# Interface mutations in a minibinder against the enamine deaminase RidA

Target, bacterial RidA: MKIISTPNAPTPAGHYSQAIVYGGVVYVSGMLGIDPEHPDADPGGAGRQTRQALANVAAVLEEAGADLNCIVRMTVFVSGHELWGEVNAAYAEVMGDHRPARAIVPVQSFRPPYLVEIVATATLGN

Starting minibinder, 75 residues: GWRKLMAKAKKEAKKLAPKLEKLFKKNGFEVLDMFVVPVKMSDDPNVAIAGVSVHVKDKKTGKKYRINVTLNVKQ

Co-folded model of the target and the binder:
Amino acid sequence: MKIISTPNAPTPAGHYSQAIVYGGVVYVSGMLGIDPEHPDADPGGAGRQTRQALANVAAVLEEAGADLNCIVRMTVFVSGHELWGEVNAAYAEVMGDHRPARAIVPVQSFRPPYLVEIVATATLGN
Amino acid sequence: GWRKLMAKAKKEAKKLAPKLEKLFKKNGFEVLDMFVVPVKMSDDPNVAIAGVSVHVKDKKTGKKYRINVTLNVKQ
């Protein structure tokens, strides 16, 4: 079991790792749209937060030896169903032609001002 | 190796982004947003793919475009 840690993604704010690698699979923890270089900065709207959250996932995957094309499962939590369109558009712009198994799930609010959290599972193999 | 190529591609895209912003602004566009696309490896292990996505509005016509610039960066 390998623990992933990179300064290019947000420092964990609790009892968790950025990702765990086990059995050729990368389990990425939920990523908010925090800019790791400016963690106190205004994260902006849901679209911008989605792009930053995916960039944070990508940074963790890179440390594990993967990239966004390696993702097989994506769960996107949004703070209200009204955000679905903006989040989906930003997601599509980043992911391009890669279409992992995906859910967008409305939830209650995150700690302000965050609106989006993304959980990813990727494969390293074959 | 692979990590150095990914880092190089990211650096090149970050350098390109402000040049694109300036180019579009000088040529009659308003830049609405712009972001660097996360780097990924191509099918060729010696090539990484980076990019910049720019959302612009033509000031003359009012039409909006999302313009994607792709960099194929070699070792």

The site on RidA is largely helical. One helix runs from the basic R48 and R51, past the small A55 and A58, to the acidic E62 and E63. A loop leads on through D67 to L68 and N69, and another helix supplies E93, V94 and M95.

All structures and outcomes described here are computed, and none rests on a binding measurement. Each mutant is made from, and compared with, the current lead, meaning the best design up to that point. The first lead is the starting design, which cannot be placed reliably on RidA.

## The binder's first helix, first strand and adjoining loop

K40Y replaces a lysine in the binder's loop, whose partners are undefined, with an aromatic tyrosine. Predicted affinity falls. The mutant has no dependable placement either, so contacts cannot show whether the lost charge or the added ring is responsible.

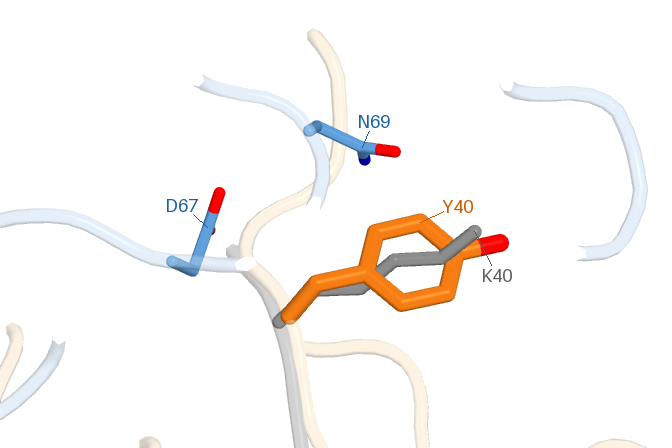
Binder mutation K40Y, with the old side chain in gray, the new one in orange and target residues D67 and N69 in blue. Throughout, dashed lines are the polar contacts of just the one model drawn; the text goes by what most predictions agree on, which may be fewer bonds.

M6Q exchanges a methionine in the binder's first helix, also without assignable contacts, for a polar glutamine of similar length. Predicted affinity is essentially unchanged, and M6 is kept. The binding geometry remains uncertain, but the tie suggests that a hydrophobic side chain is not essential here in this background.

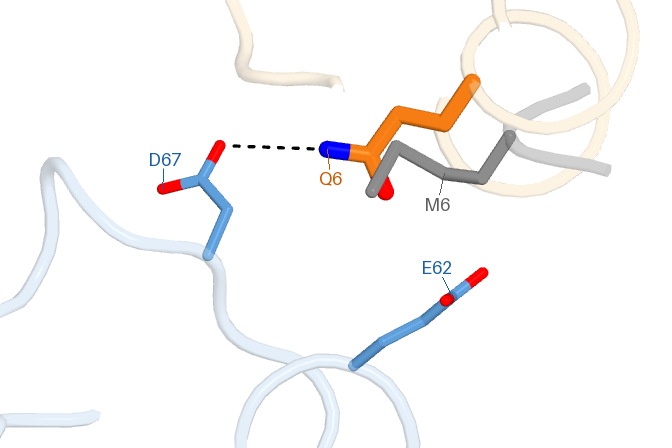
Binder mutation M6Q with target residues E62 and D67.

On the binder's first strand, F35K puts a flexible, charged lysine in place of a phenylalanine with no established partners. The mutant is expected to be a weaker binder. Its position on RidA is unresolved, so the loss of useful hydrophobic surface is only a possible cause.

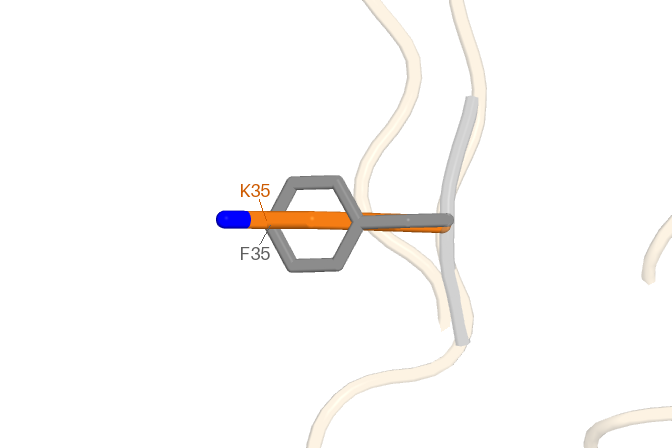
Binder mutation F35K, with the old binder laid onto the new pose and no target residue near enough to draw.

K40D reverses the charge of the binder's loop lysine and shortens the side chain. This lowers predicted affinity, and the complex is still poorly defined. Tyrosine and aspartate are very different replacements, which suggests that the cost comes from losing the lysine's positive charge or flexible reach.

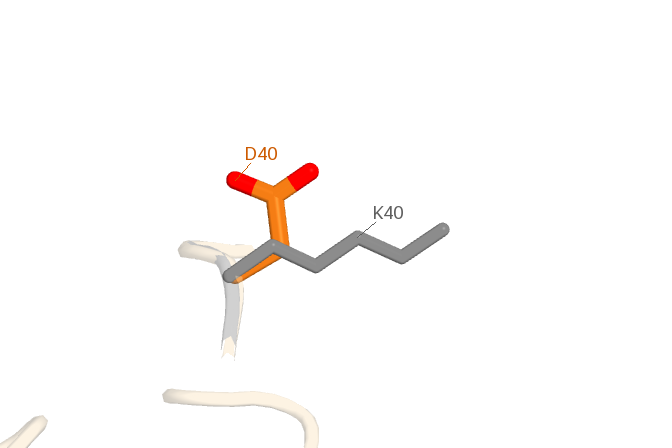
Binder mutation K40D, with the old binder superimposed on the new pose and no target residue within drawing range.

F35V keeps binder position 35 hydrophobic but trades the ring for a small, β-branched side chain of the kind that strands generally accommodate. Weaker binding is predicted. No trustworthy contacts emerge, although the result implies that hydrophobic character alone is not enough.

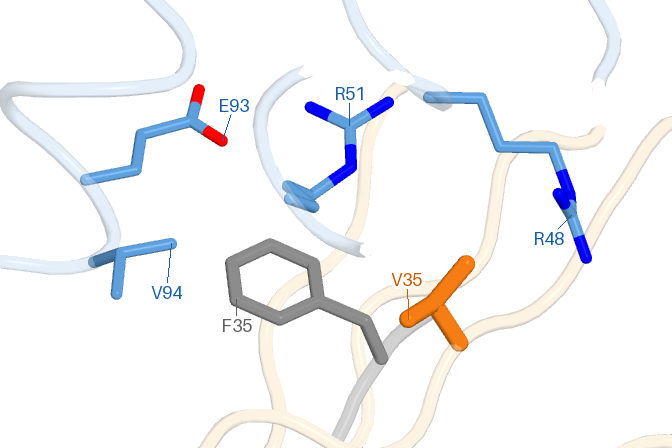
Binder mutation F35V with target residues R48, R51, E93 and V94.

F35I places isoleucine, one carbon larger than valine, at the same binder position. Predicted affinity drops, again without a settled binding geometry. Since lysine, valine and isoleucine all rank below phenylalanine, the size or flat shape of the aromatic ring probably matters.

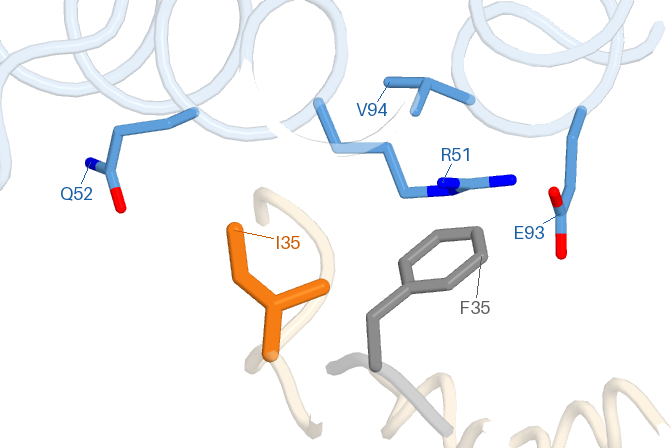
Binder mutation F35I with target residues R51, Q52, E93 and V94.

P38L substitutes leucine for a proline in the binder's loop, whose contacts in the lead are unknown. The result is expected to be a weaker binder. Proline restricts the backbone and may hold the loop in a useful shape, but the mutant's placement is too uncertain to confirm this.

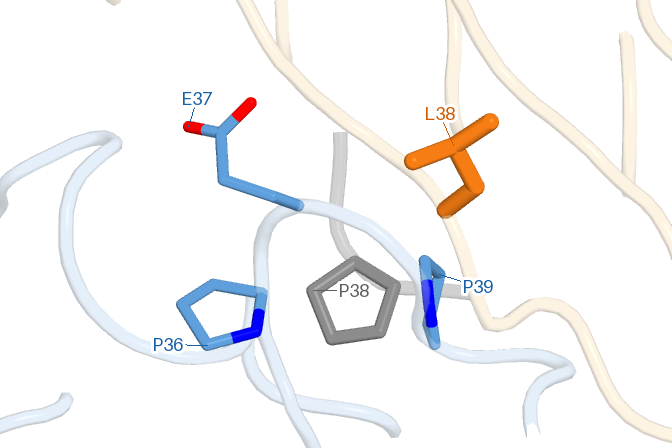
Binder mutation P38L, with the old binder laid onto the new pose and target residues P36, E37 and P39 drawn.

R3K swaps one basic residue for another in the binder's first helix, where no partners can be assigned. Predicted affinity holds level, and the starting design remains the lead. The complex stays unresolved, and the shared positive charge may explain why the two residues behave alike.

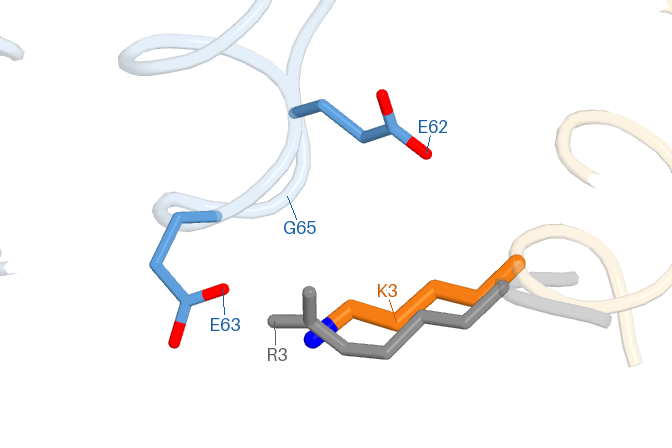
Binder mutation R3K with target residues E62, E63 and G65.

V37L lengthens a hydrophobic residue in the binder's loop, a valine with no defined contacts. Predicted affinity rises, and the mutant becomes the current lead. The binder now takes up a well-defined position, with L37 just grazing target E93 and V94. Such light contact hardly explains the gain, though leucine's longer reach or lack of β-branching may help the loop settle against the target helix.

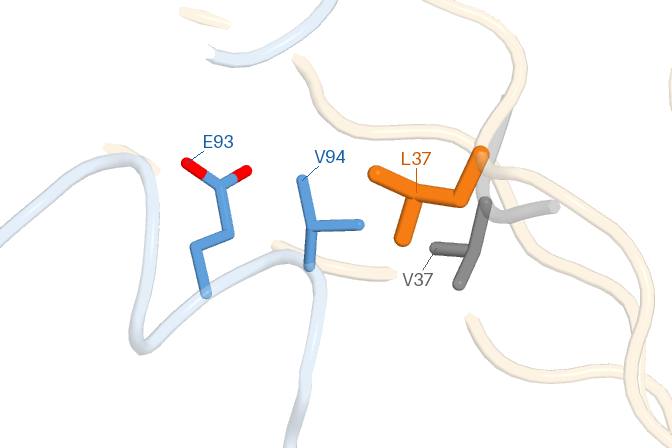
Binder mutation V37L with target residues E93 and V94.

## The binder's sheet opposite target R48, R51 and E93

R66T, on the binder's third strand, puts a short, neutral threonine in place of an arginine lying near the likewise positive R51 of the target. The mutant is expected to be a much stronger binder, and R66T joins V37L in the lead.

T66 rests against target E93. Elsewhere, binder D33 gains a salt bridge to target R51, binder L37 settles onto target V94, and binder S53 packs against target E93. Packing is lost between binder F35 and target A55, and between binder N68 and target E93. Removing the arginine probably relieves charge repulsion and leaves target R51 free to pair with an acidic partner.

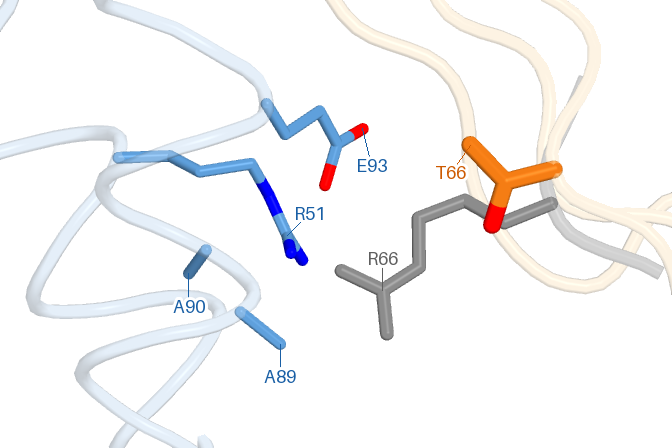
Binder mutation R66T with target residues R51, A89, A90 and E93.

D33T introduces threonine on the binder's first strand, where the aspartate lies against target R48 and forms salt bridges with R48 and R51. Predicted affinity falls sharply, and the binder can no longer be placed with confidence. A neutral hydroxyl group cannot balance the two arginines as a carboxylate does, so this charge pairing appears to anchor the complex.

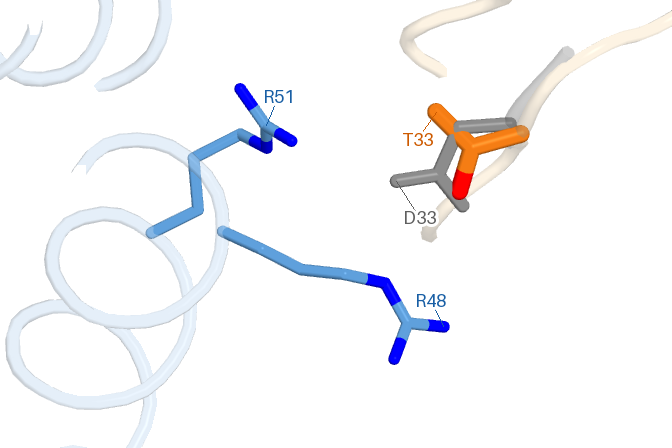
Binder mutation D33T, with the mutant laid onto the earlier design's pose beside target residues R48 and R51.

N68V replaces an asparagine on the binder's third strand, in only marginal contact with target E93, with a nonpolar valine. Stronger binding is predicted, and the mutation is carried forward with V37L and R66T.

V68 packs against target E93. Binder F35 regains its contact with target A55, and binder H55 now lies against target R51 and hydrogen-bonds to it, while binder S53 gives up its packing with E93. Valine favors strand conformations and can cover the aliphatic part of a glutamate, either of which could seat the sheet better.

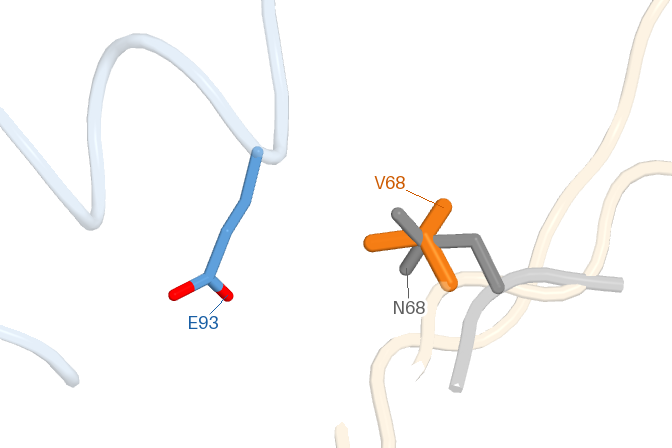
Binder mutation N68V with target residue E93.

On the binder's second strand, S53D converts a serine that hydrogen-bonds to target E93 into aspartate. This mutant is expected to be a far weaker binder. The new carboxylate sits close to the negative charge of E93. Binder M34 also loses its backbone hydrogen bond to target R48, and binder H55 its packing against target R51. Exchanging a small hydrogen-bond donor for a larger, repelling group probably shifts the sheet as a whole.

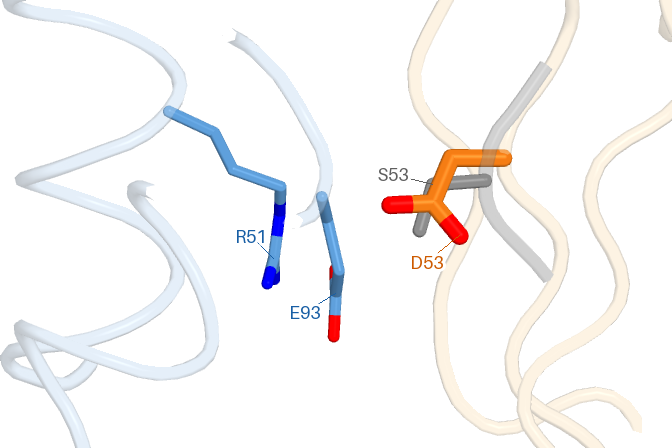
Binder mutation S53D with target residues R51 and E93.

D33H puts an imidazole ring in place of the binder carboxylate that pairs with target R48 and R51. A large fall in predicted affinity follows, and the binding geometry becomes uncertain. Histidine is bulkier than aspartate and mostly neutral. Its resemblance to threonine in outcome suggests that this position needs negative charge, and that polarity alone does not suffice.

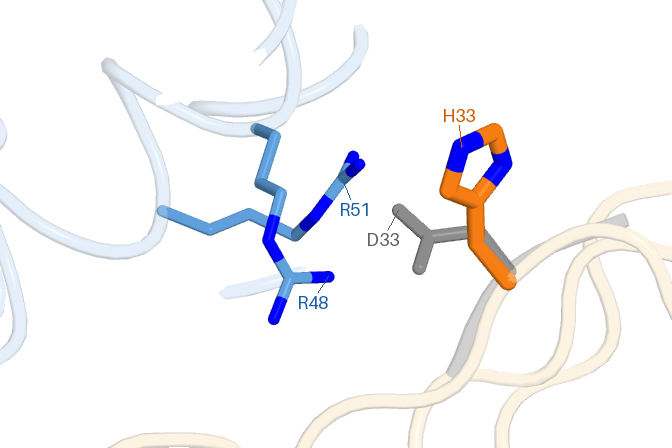
Binder mutation D33H, with the mutant superimposed on the earlier design's pose and target residues R48 and R51 drawn.

## The binder's loop and second strand

K40R changes the basic group of the binder's loop lysine. In the current lead, this residue lies against target L68 and N69 and hydrogen-bonds to the backbone of target V94 and M95. Predicted affinity stays about the same, so the lead retains K40.

The arginine preserves those interactions, adds packing with target D67 and M95, and makes a hydrogen bond to target N69, all without evident benefit. Together with the earlier tyrosine and aspartate mutants, this suggests that the position needs a long, positive side chain able to reach backbone carbonyls, which lysine already provides.

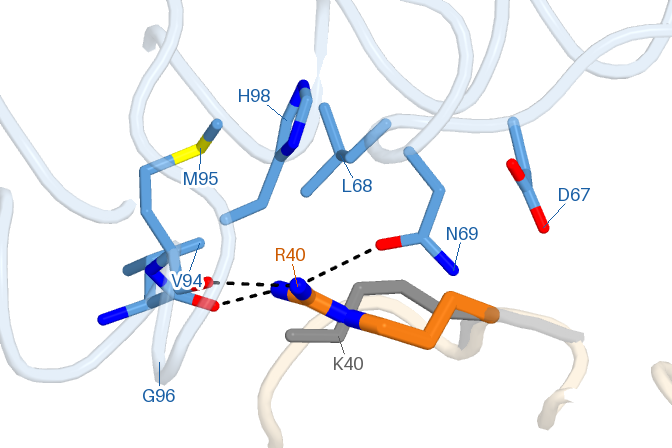
Binder mutation K40R with target residues D67, L68, N69, V94, M95, G96 and H98.

S53R replaces the binder serine that hydrogen-bonds to target E93 with a long, positive arginine. Predicted affinity drops steeply, and no reliable placement remains. Although its charge complements E93, arginine may be too large for the space and may be repelled by target R51. With both an acidic and a basic replacement disfavored, a small, neutral residue seems to suit this position.

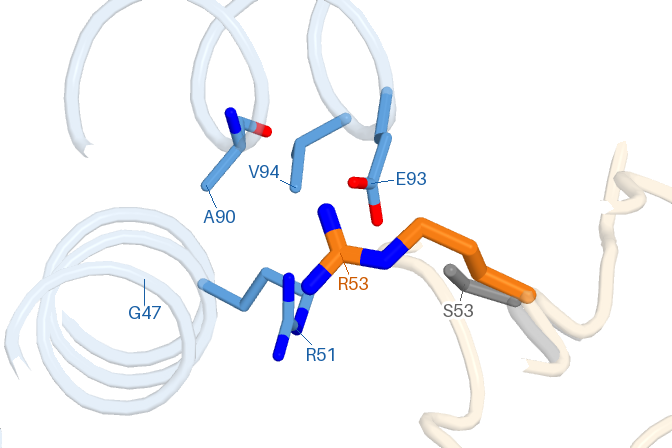
Binder mutation S53R, with the mutant laid onto the earlier design's pose among target residues G47, R51, A90, E93 and V94.

V39L enlarges a valine in the binder's loop that only brushes target D67. The mutant is expected to be a weaker binder, and V39 stays. Leucine makes similarly faint contact with D67. Binder S53 gains packing against target E93, but the backbone hydrogen bond from binder M34 to target R48 disappears, as does the packing of binder H55 against target R51. The local contacts do not explain the result, and a change in loop shape may be passed on to the sheet.

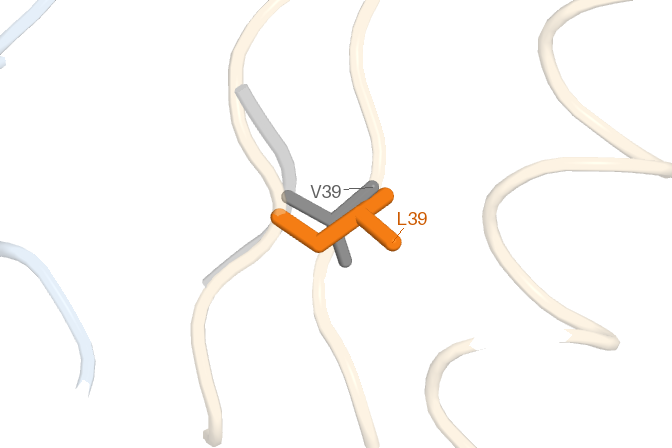
Binder mutation V39L, with no target residue close enough to be drawn.

## The whole interface

The best design overall carries V37L, R66T and N68V. It has a confidently modelled interface and is expected to be a much stronger binder than the starting design.

Final sequence: GWRKLMAKAKKEAKKLAPKLEKLFKKNGFEVLDMFVLPVKMSDDPNVAIAGVSVHVKDKKTGKKYTIVVTLNVKQ

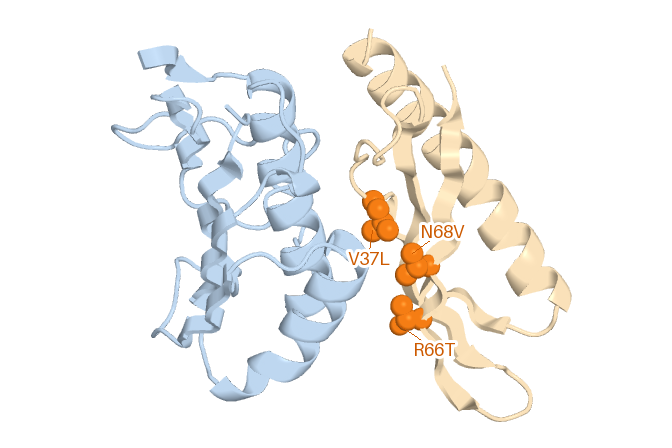
The whole final complex, with the target in pale blue, the binder in pale orange and the side chains that differ from the start as orange spheres.

The predictions favor a binder sheet that complements the charges of target R48, R51 and E93. Binder position 33 calls for an acidic residue, with aspartate bridging the two arginines. Position 53 is best as a small, neutral hydrogen-bond donor to E93, and the threonine and valine at binder positions 66 and 68 supply compact, uncharged packing against the same glutamate. Binder H55 hydrogen-bonds to target R51 and E93, although no mutant tests its role.

Beside this polar cluster, the favored binder has an aromatic F35 lying across target R48, R51, Q52 and A55. In its loop, L37 covers target V94, and P38 fits among target A55, A58, L68 and V94. Binder position 39 does better with valine than leucine, and position 40 takes lysine or arginine to reach the backbone of target V94 and M95. The binder's first helix meets the target around E62 and appears more tolerant, though R3K and M6Q are assessed only in a design of uncertain placement.

The changes to avoid most, according to the predictions, are removing the negative charge at binder position 33, putting a charged or bulky residue at 53, and placing arginine at 66 next to target R51. Losing the ring at binder position 35, the proline at 38 or the positive charge at 40 is also expected to weaken binding.